Interviewer: How does a small helical binder cover exposed hydrophobic side chains while also satisfying the charged and polar groups around them? That is the problem on this small GTP-binding protein from Stanieria.

The target sequence is MPEIAKKICLVGDFSVGKTSLIRRFVEDKFSDDYLSTVGVKISRKSISLSSEQKYQQLNLIIWDVEGHTKFKSITTNYLTGASGSIIVGDVTRKETLDRIKTHLELFLQINPQGIAIIALNKSDLIASEKLQKLASLYNFDNYPQVVKTYITSAKTGVYVNQIFEVLSIRILNPN

The starting 65-residue minibinder is MTEAKLKIIGKGLAFLQKRFPGEPELEYLFFLLIEAIVQGKDPSKTINEIAKRIFRETIEELKKQ

This is the structural model for those sequences.
Amino acid sequence: MPEIAKKICLVGDFSVGKTSLIRRFVEDKFSDDYLSTVGVKISRKSISLSSEQKYQQLNLIIWDVEGHTKFKSITTNYLTGASGSIIVGDVTRKETLDRIKTHLELFLQINPQGIAIIALNKSDLIASEKLQKLASLYNFDNYPQVVKTYITSAKTGVYVNQIFEVLSIRILNPN
Amino acid sequence: MTEAKLKIIGKGLAFLQKRFPGEPELEYLFFLLIEAIVQGKDPSKTINEIAKRIFRETIEELKKQ
């Protein structure tokens, strides 16, 4: 079997940059598959895998889940069946960072076998010394399902590919 | 989108997840179909792709016998 498909979700408060992270990663001519009318945008990215992997290609199905309260009734359905999640917070807005735990725990409640990456996004907007303090304050080492925390910027591209690619490899190679 | 429409979509997605577990591309195609219908676009290409994937699953099951 040369290809496999896996579902992941990006979650986080509104305006933390979920859509921008996805666009930076899937920035090619495959933009017409976006859905915006039902509180979720779904993208598909084909990733070529190294010869060391069991599969030659991963089709990553990326769900950008809108956090607006009018879609609350369907959020569980949108998260269901995801192998992984990227939980996004905005380093310039403390309340979005404080809610990362809530988003993470909801995802894991719905998908107990799921894994997560934390993205502390918009790093281009604050000084590096403050970023390191925030990474120490908002760590998730007590959650074994959290693969890693990244300090990201969709504007500069820093760690954008890594949050998707590292999550994908761990999904394909559990343990 | 109204709450009633979201409930119908949620039921359709739940059915798809129960009947075809582990098929995230079918979920993606389901939402492409919804988008085509909502925007008044021709849904036939998406319908054909859904049918092709469902048929492929059936053939693979028969081959295992």
């Amino acid at each position: 079997m040369p290809e496999i498909a896996k579902k992941i979700c990006l979650v986080g408060d509104f305006s933390v940059g979920k859509t921008s992270l996805i666009r930076r990663f899937v920035e090619d001519k495959f933009s017409d598959d976006y859905l915006s009318t039902v509180g979720v945008k779904i993208s598909r990215k084909s990733i070529s895998l190294s010869s060391e992997q069991k599969y030659q290609q991963l089709n990553l199905i990326i769900w950008d889940v809108e956090g607006h309260t009018k879609f609350k009734s369907i959020t569980t359905n949108y998260l269901t069946g995801a192998s992984g999640s990227i939980i996004v917070g905005d380093v310039t807005r403390k309340e979005t960072l404080d809610r990362i735990k809530t988003h993470l725990e909801l995802f894991l409640q719905i998908n107990p076998q799921g894994i997560a990456i934390i993205a502390l996004n918009k790093s281009d907007l604050i000084a590096s010394e403050k970023l390191q303090k925030l990474a120490s304050l908002y760590n998730f080492d007590n959650y074994p399902q959290v693969v890693k925390t990244y300090i990201t910027s969709a504007k500069t591209g820093v760690y954008v590919n890594q949050i998707f690619e590292v999550l994908s490899i761990r999904i394909l190679n559990p343990n | 989108m109204t709450e009633a429409k979201l409930k119908i979509i949620g039921k359709g997605l739940a059915f798809l997840q129960k009947r075809f577990p582990g098929e995230p591309e079918l979920e993606y195609l389901f939402f492409l179909l919804i988008e085509a219908i909502v925007q008044g676009k021709d849904p036939s290409k998406t319908i054909n792709e859904i049918a092709k994937r469902i048929f492929r699953e059936t053939i693979e099951e028969l081959k295992k016998q």

Designer: The structures and the effect of every swap come from a prediction model, and none of it is measured. Initially, the binder's first helix lays L6, I9 and L13 across a patch including target V38, W63, I74 and Y78. Its second helix puts F31 among hydrophobic side chains, while E25 and E27 form salt bridges with target R44 and K7.

Interviewer: Each mutant is compared with the parent sequence, the best so far. What about L13V+E35R?

Designer: It is predicted to impair binding greatly. On helix one, the shorter valine keeps target W63 and Y78 but loses N77. On helix two, arginine only grazes the target, as glutamate did. Binder I9 also loses target I74, so looser packing may contribute.

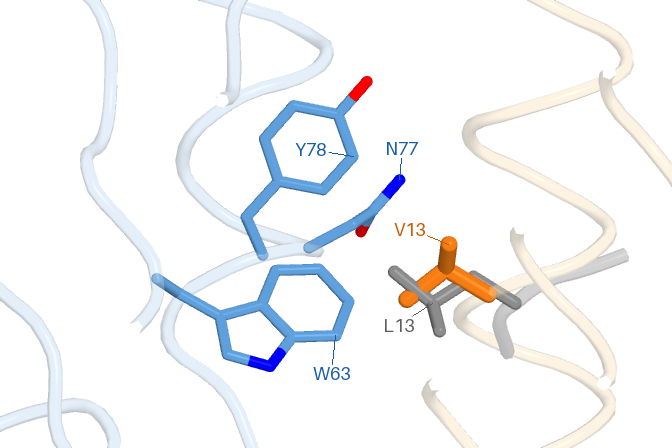
L13V near target W63, N77 and Y78, with the old side chain gray, the new one orange and target residues blue. Only one of the repeated predictions is pictured each time, with dashes for its possible hydrogen bonds; the description keeps to bonds found in a majority of the models.

Interviewer: And F31V+L32H, on helix two?

Designer: The prediction is essentially unchanged. Phenylalanine touches target L35, V38, V40, I42, W63 and Y78, whereas valine keeps only I42, and histidine merely brushes L35. The contacts don't explain why that loss is tolerated. The parent stays.

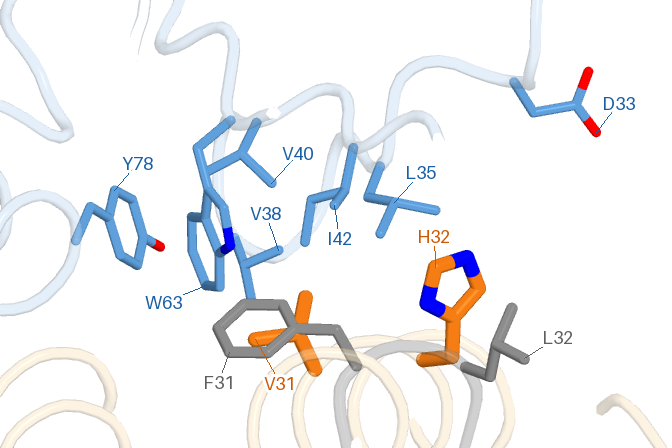
F31V+L32H with target L35, V38, V40, I42, W63 and Y78.

Interviewer: What happens with P24E+F31Y?

Designer: That mutant comes out far behind in the prediction, with no reliable placement. The parent's P24, early in helix two, nestles against target A5, K6, K7 and I61. Glutamate adds length and charge there, and tyrosine brings a hydroxyl into hydrophobic surroundings. Either could be costly.

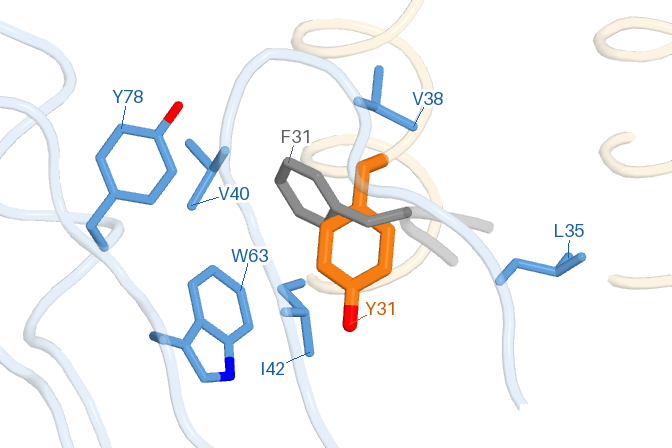
F31Y beside target L35, V40, I42, W63 and Y78.

Interviewer: How about Q17L+E27D+F31L+L32F?

Designer: These are predicted to impair binding severely, and the docking becomes uncertain. Leucine cannot make the hydrogen bonds that Q17, on helix one, offers the backbone of target N77 and T80. Aspartate may be too short for target K7. The two hydrophobic swaps further obscure the cause.

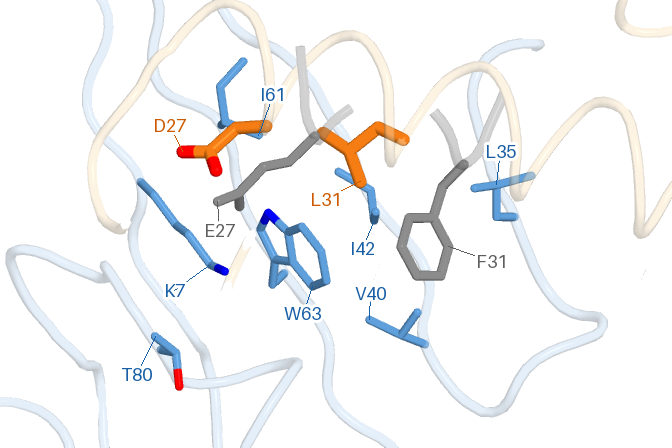
F31L and E27D, overlaid on the parent's pose, near target K7, L35, I42 and W63.

Interviewer: Where does E27W+E35A land?

Designer: About level with the parent, which stays. Tryptophan gives up the salt bridge but lies against target K7 and G81, while alanine remains peripheral. Binder E3 and L32 gain hydrogen bonds as Q17 and P24 lose contacts, so gains may offset losses.

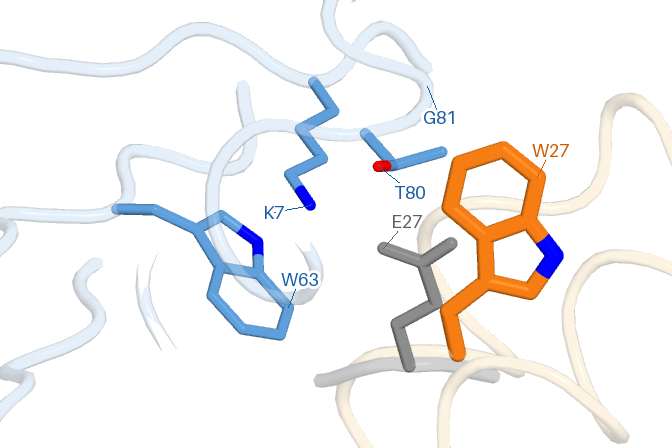
E27W among target K7, W63, T80 and G81.

Interviewer: Next is L6I+A14P+F31Y+A36S.

Designer: It comes out behind in the prediction. Binder positions 6 and 9 both lose target I74, and tyrosine leaves most of phenylalanine's partners, touching only target K41 and I42. Proline meets target N77 but may strain helix one. Serine makes no lasting contact.

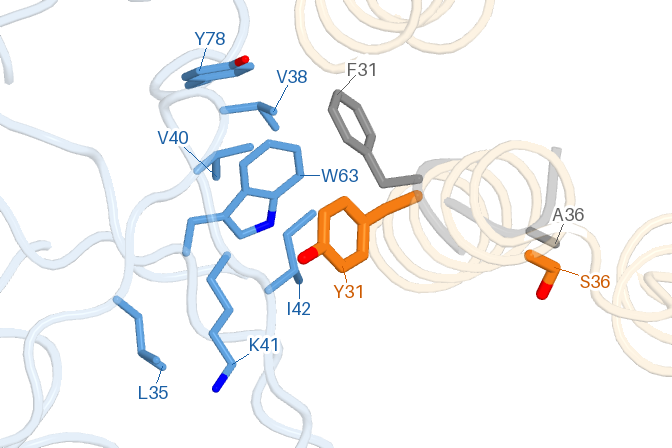
F31Y and A36S, shown with target V40, K41, I42 and W63.

Interviewer: What does E25I+E27T+F31V+E35H do?

Designer: It is predicted to impair binding sharply, and the binder shifts. Both salt bridges disappear, as does the hydrogen bond to target N59. Histidine gains target Y34 and V38, while valine holds I42 and W63. Earlier mutants tolerate F31V and the loss of E27's bridge, so I suspect E25I or the combination.

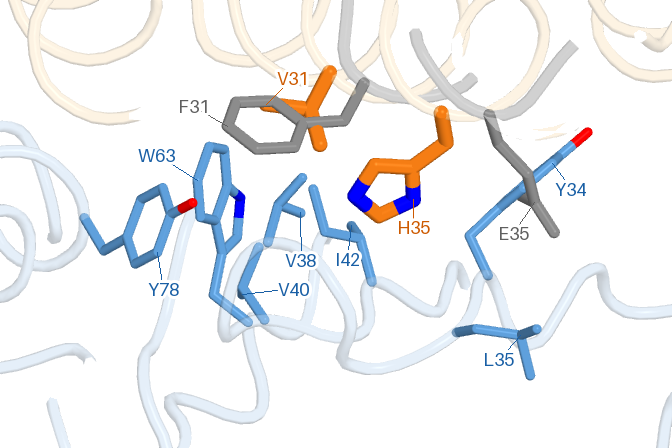
F31V and E35H near target Y34, V38, I42 and W63.

Interviewer: And G10K+P24A?

Designer: This pair is predicted to improve binding and becomes the parent sequence. Glycine, on helix one, offers only a backbone hydrogen bond to target N77. Lysine lies along target I74 and N77 and hydrogen-bonds to the backbone of S73, plausibly using both its hydrocarbon stem and its charged tip. Alanine retains all of proline's partners. Neither swap can be credited alone.

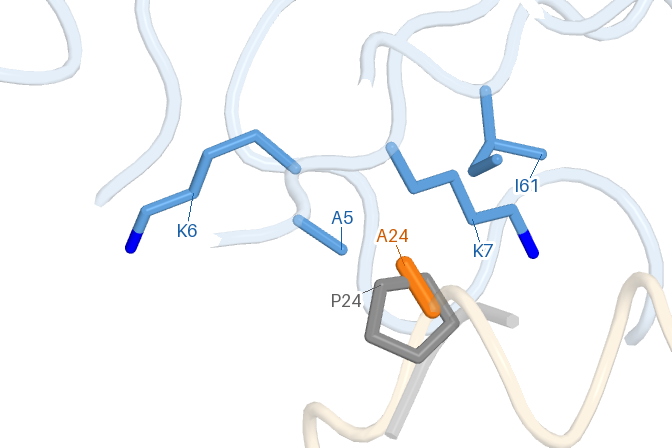
P24A against target A5, K6, K7 and I61.

Interviewer: From that parent, what about A24V+E35Q?

Designer: It falls far behind in the prediction, without a dependable binding arrangement. Branched valine may crowd the target strands where alanine fits. Glutamine also replaces a glutamate that now hydrogen-bonds to the backbone of target D32, so the cause is unresolved.

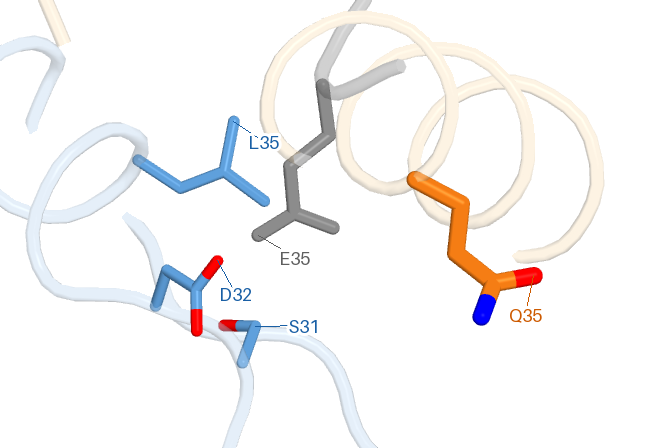
E35Q, superimposed on the parent's pose, beside target S31, D32 and L35.

Interviewer: Then A14N+E25D+E27M+F31T?

Designer: The swaps are predicted to impair binding heavily, leaving the complex ill-defined. Aspartate shortens the reach toward target R44, methionine cannot form the bridge to K7, and threonine puts a polar group near I42 and W63. Asparagine replaces an alanine that only skims target N77. Their effects cannot be separated.

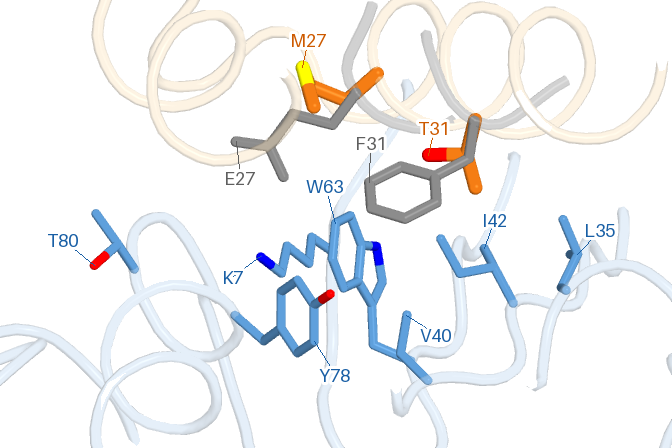
F31T and E27M with target K7, L35, I42 and W63.

Interviewer: How does E25A+Q39R fare?

Designer: It trails the parent in the prediction. Alanine forfeits the salt bridge to target R44 and hardly reaches A5. Arginine, farther along helix two, makes only glancing contact with target D33. The missing bridge is a reasonable suspect, though binder F31 and I34 also lose some packing.

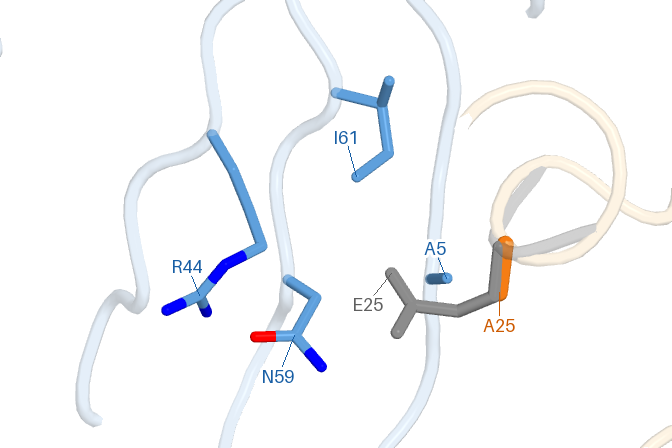
E25A near target A5, R44, N59 and I61.

Interviewer: What of L13F+F31Y?

Designer: That is predicted to impair binding. Phenylalanine keeps target W63 and Y78 but drops N77, and tyrosine again settles by K41 and I42. The binder moves, with K10 and Q17 losing hydrogen bonds to the target backbone. The larger side chains may not fit the original orientation.

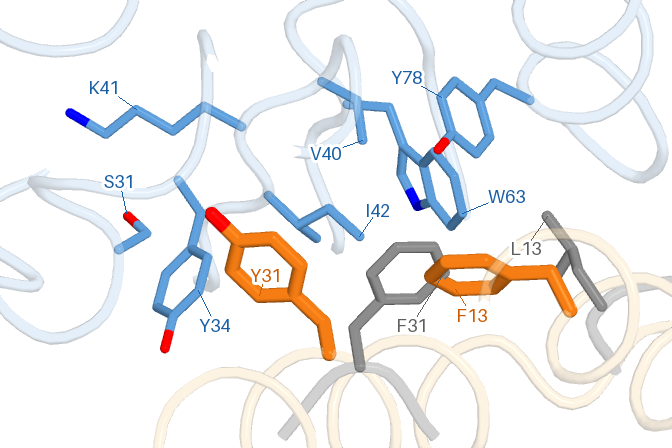
F31Y and L13F with target K41, I42, W63 and Y78.

Interviewer: And Q17D+Y28E?

Designer: The mutant comes out well behind, and the model cannot place it convincingly. In the parent, Y28 on helix two covers target I42, R44 and I61. Glutamate might pair with the arginine but would cover the isoleucines poorly. Aspartate, meanwhile, cannot donate glutamine's hydrogen bonds to the target backbone.

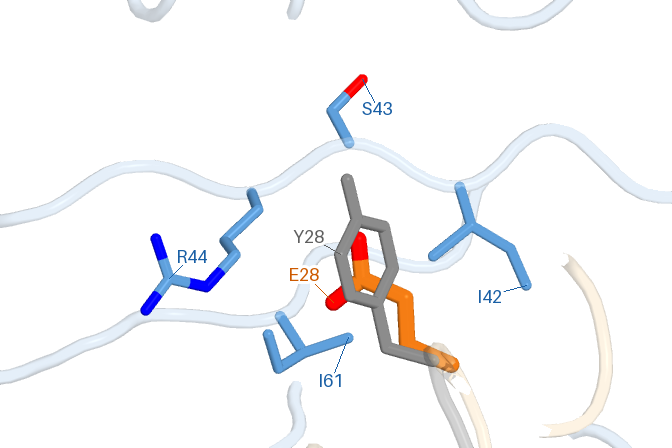
Y28E, overlaid on the parent's pose, facing target I42, R44 and I61.

Interviewer: What is predicted for A24M+Y28L?

Designer: A large setback for binding, with no trustworthy docking. Methionine may be too long for the space beside target A5 and K7, while leucine lacks tyrosine's broad face for I42, R44 and I61. Hydrophobicity alone seems insufficient for this pair of positions.

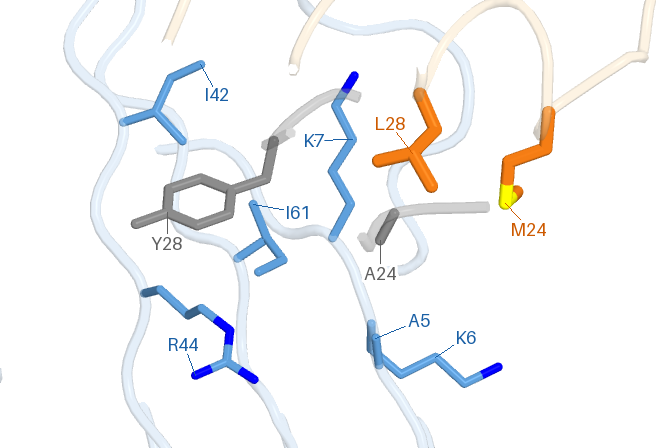
Y28L+A24M, superimposed on the parent's pose, by target A5, K7, I42, R44 and I61.

Interviewer: How about A14S+F31M?

Designer: It comes out ahead in the prediction and is the new parent. Serine turns a marginal contact with target N77 into a hydrogen bond, and binder Q17 gains another to that residue, although K10 stops touching it. Methionine keeps target L35, I42 and W63 while losing V40. The added polar bonds or methionine's flexibility could explain the gain.

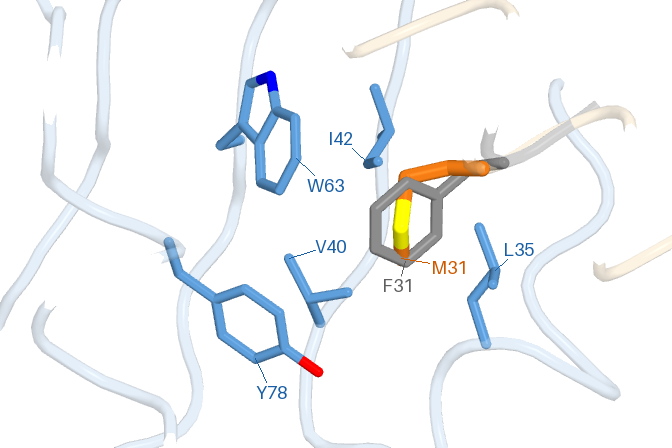
F31M among target L35, V40, I42, W63 and Y78.

Interviewer: What comes of L6K+K10F+Y28W+M31R?

Designer: It is predicted to impair binding drastically, and no clear complex emerges. Lysine puts charge where leucine meets target V38, F71 and I74, and arginine does likewise in methionine's hydrophobic niche. Phenylalanine cannot hydrogen-bond to target S73, and tryptophan adds bulk. Burying unpaired charges is one likely cost.

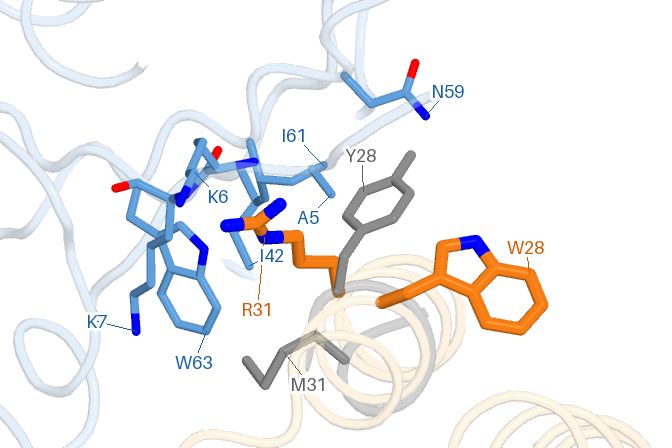
M31R and Y28W, overlaid on the parent's pose, near target K7, I42, I61 and W63.

Interviewer: And A4L+K11I+E35S+V38A?

Designer: This set is predicted to improve binding, and it is carried forward. On helix two, binder positions 35 and 38 have no persistent contact in the parent. Now serine hydrogen-bonds to target D32 and touches L35, while alanine rests against Y34. Binder Q39 also engages target D32 and Y34. Smaller side chains may let the helix approach, and serine removes a negative charge near an aspartate. L4 and I11, on helix one, stay clear of the target, though indirect effects are possible.

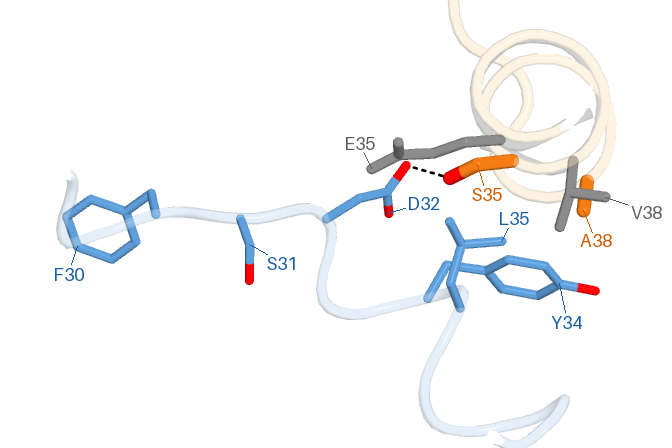
E35S and V38A beside target D32, Y34 and L35.

Interviewer: Which design is best overall?

Designer: That last one, carrying A4L+G10K+K11I+A14S+P24A+F31M+E35S+V38A. It comes out far ahead of the start, with a confidently predicted interface.

Its sequence is MTELKLKIIKIGLSFLQKRFPGEAELEYLFMLLISAIAQGKDPSKTINEIAKRIFRETIEELKKQ

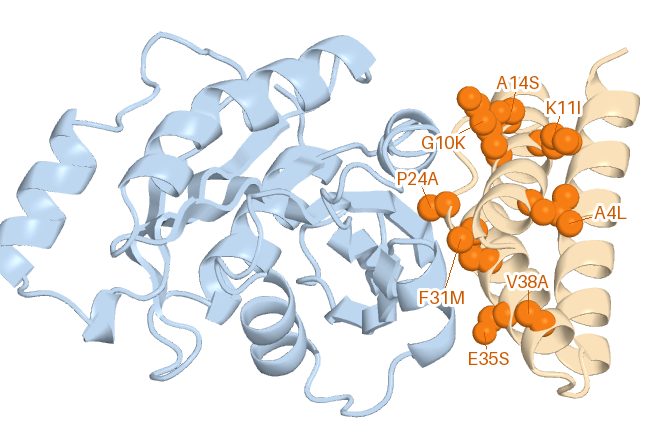
The final complex, with the target pale blue, the binder pale orange and side chains that differ from the start as orange spheres.

Interviewer: So what does this target want from a binder?

Designer: The predictions favor a hydrophobic center with well-matched polar edges, although the swaps come in groups, so individual preferences are inferred. On helix one, keep L6 and I9 against target V38 and I74, and L13 against W63 and Y78. Beside them, use hydrogen-bonding side chains: K10 for the backbone of target S73, and S14 and Q17 for N77.

On helix two, they favor a small residue at 24, glutamate at 25 for target R44, and tyrosine at 28 over I42 and I61. Position 31 suits a nonpolar side chain such as methionine, while 27 can apparently trade its salt bridge for packing. Serine at 35 and alanine at 38 suit the stretch around target D32 and Y34.

Avoid bulk at 24, tyrosine at 31, charges in the hydrophobic center, and swaps that remove the polar contacts at 17 or 25. Every mutant with one of those features comes out behind in the prediction.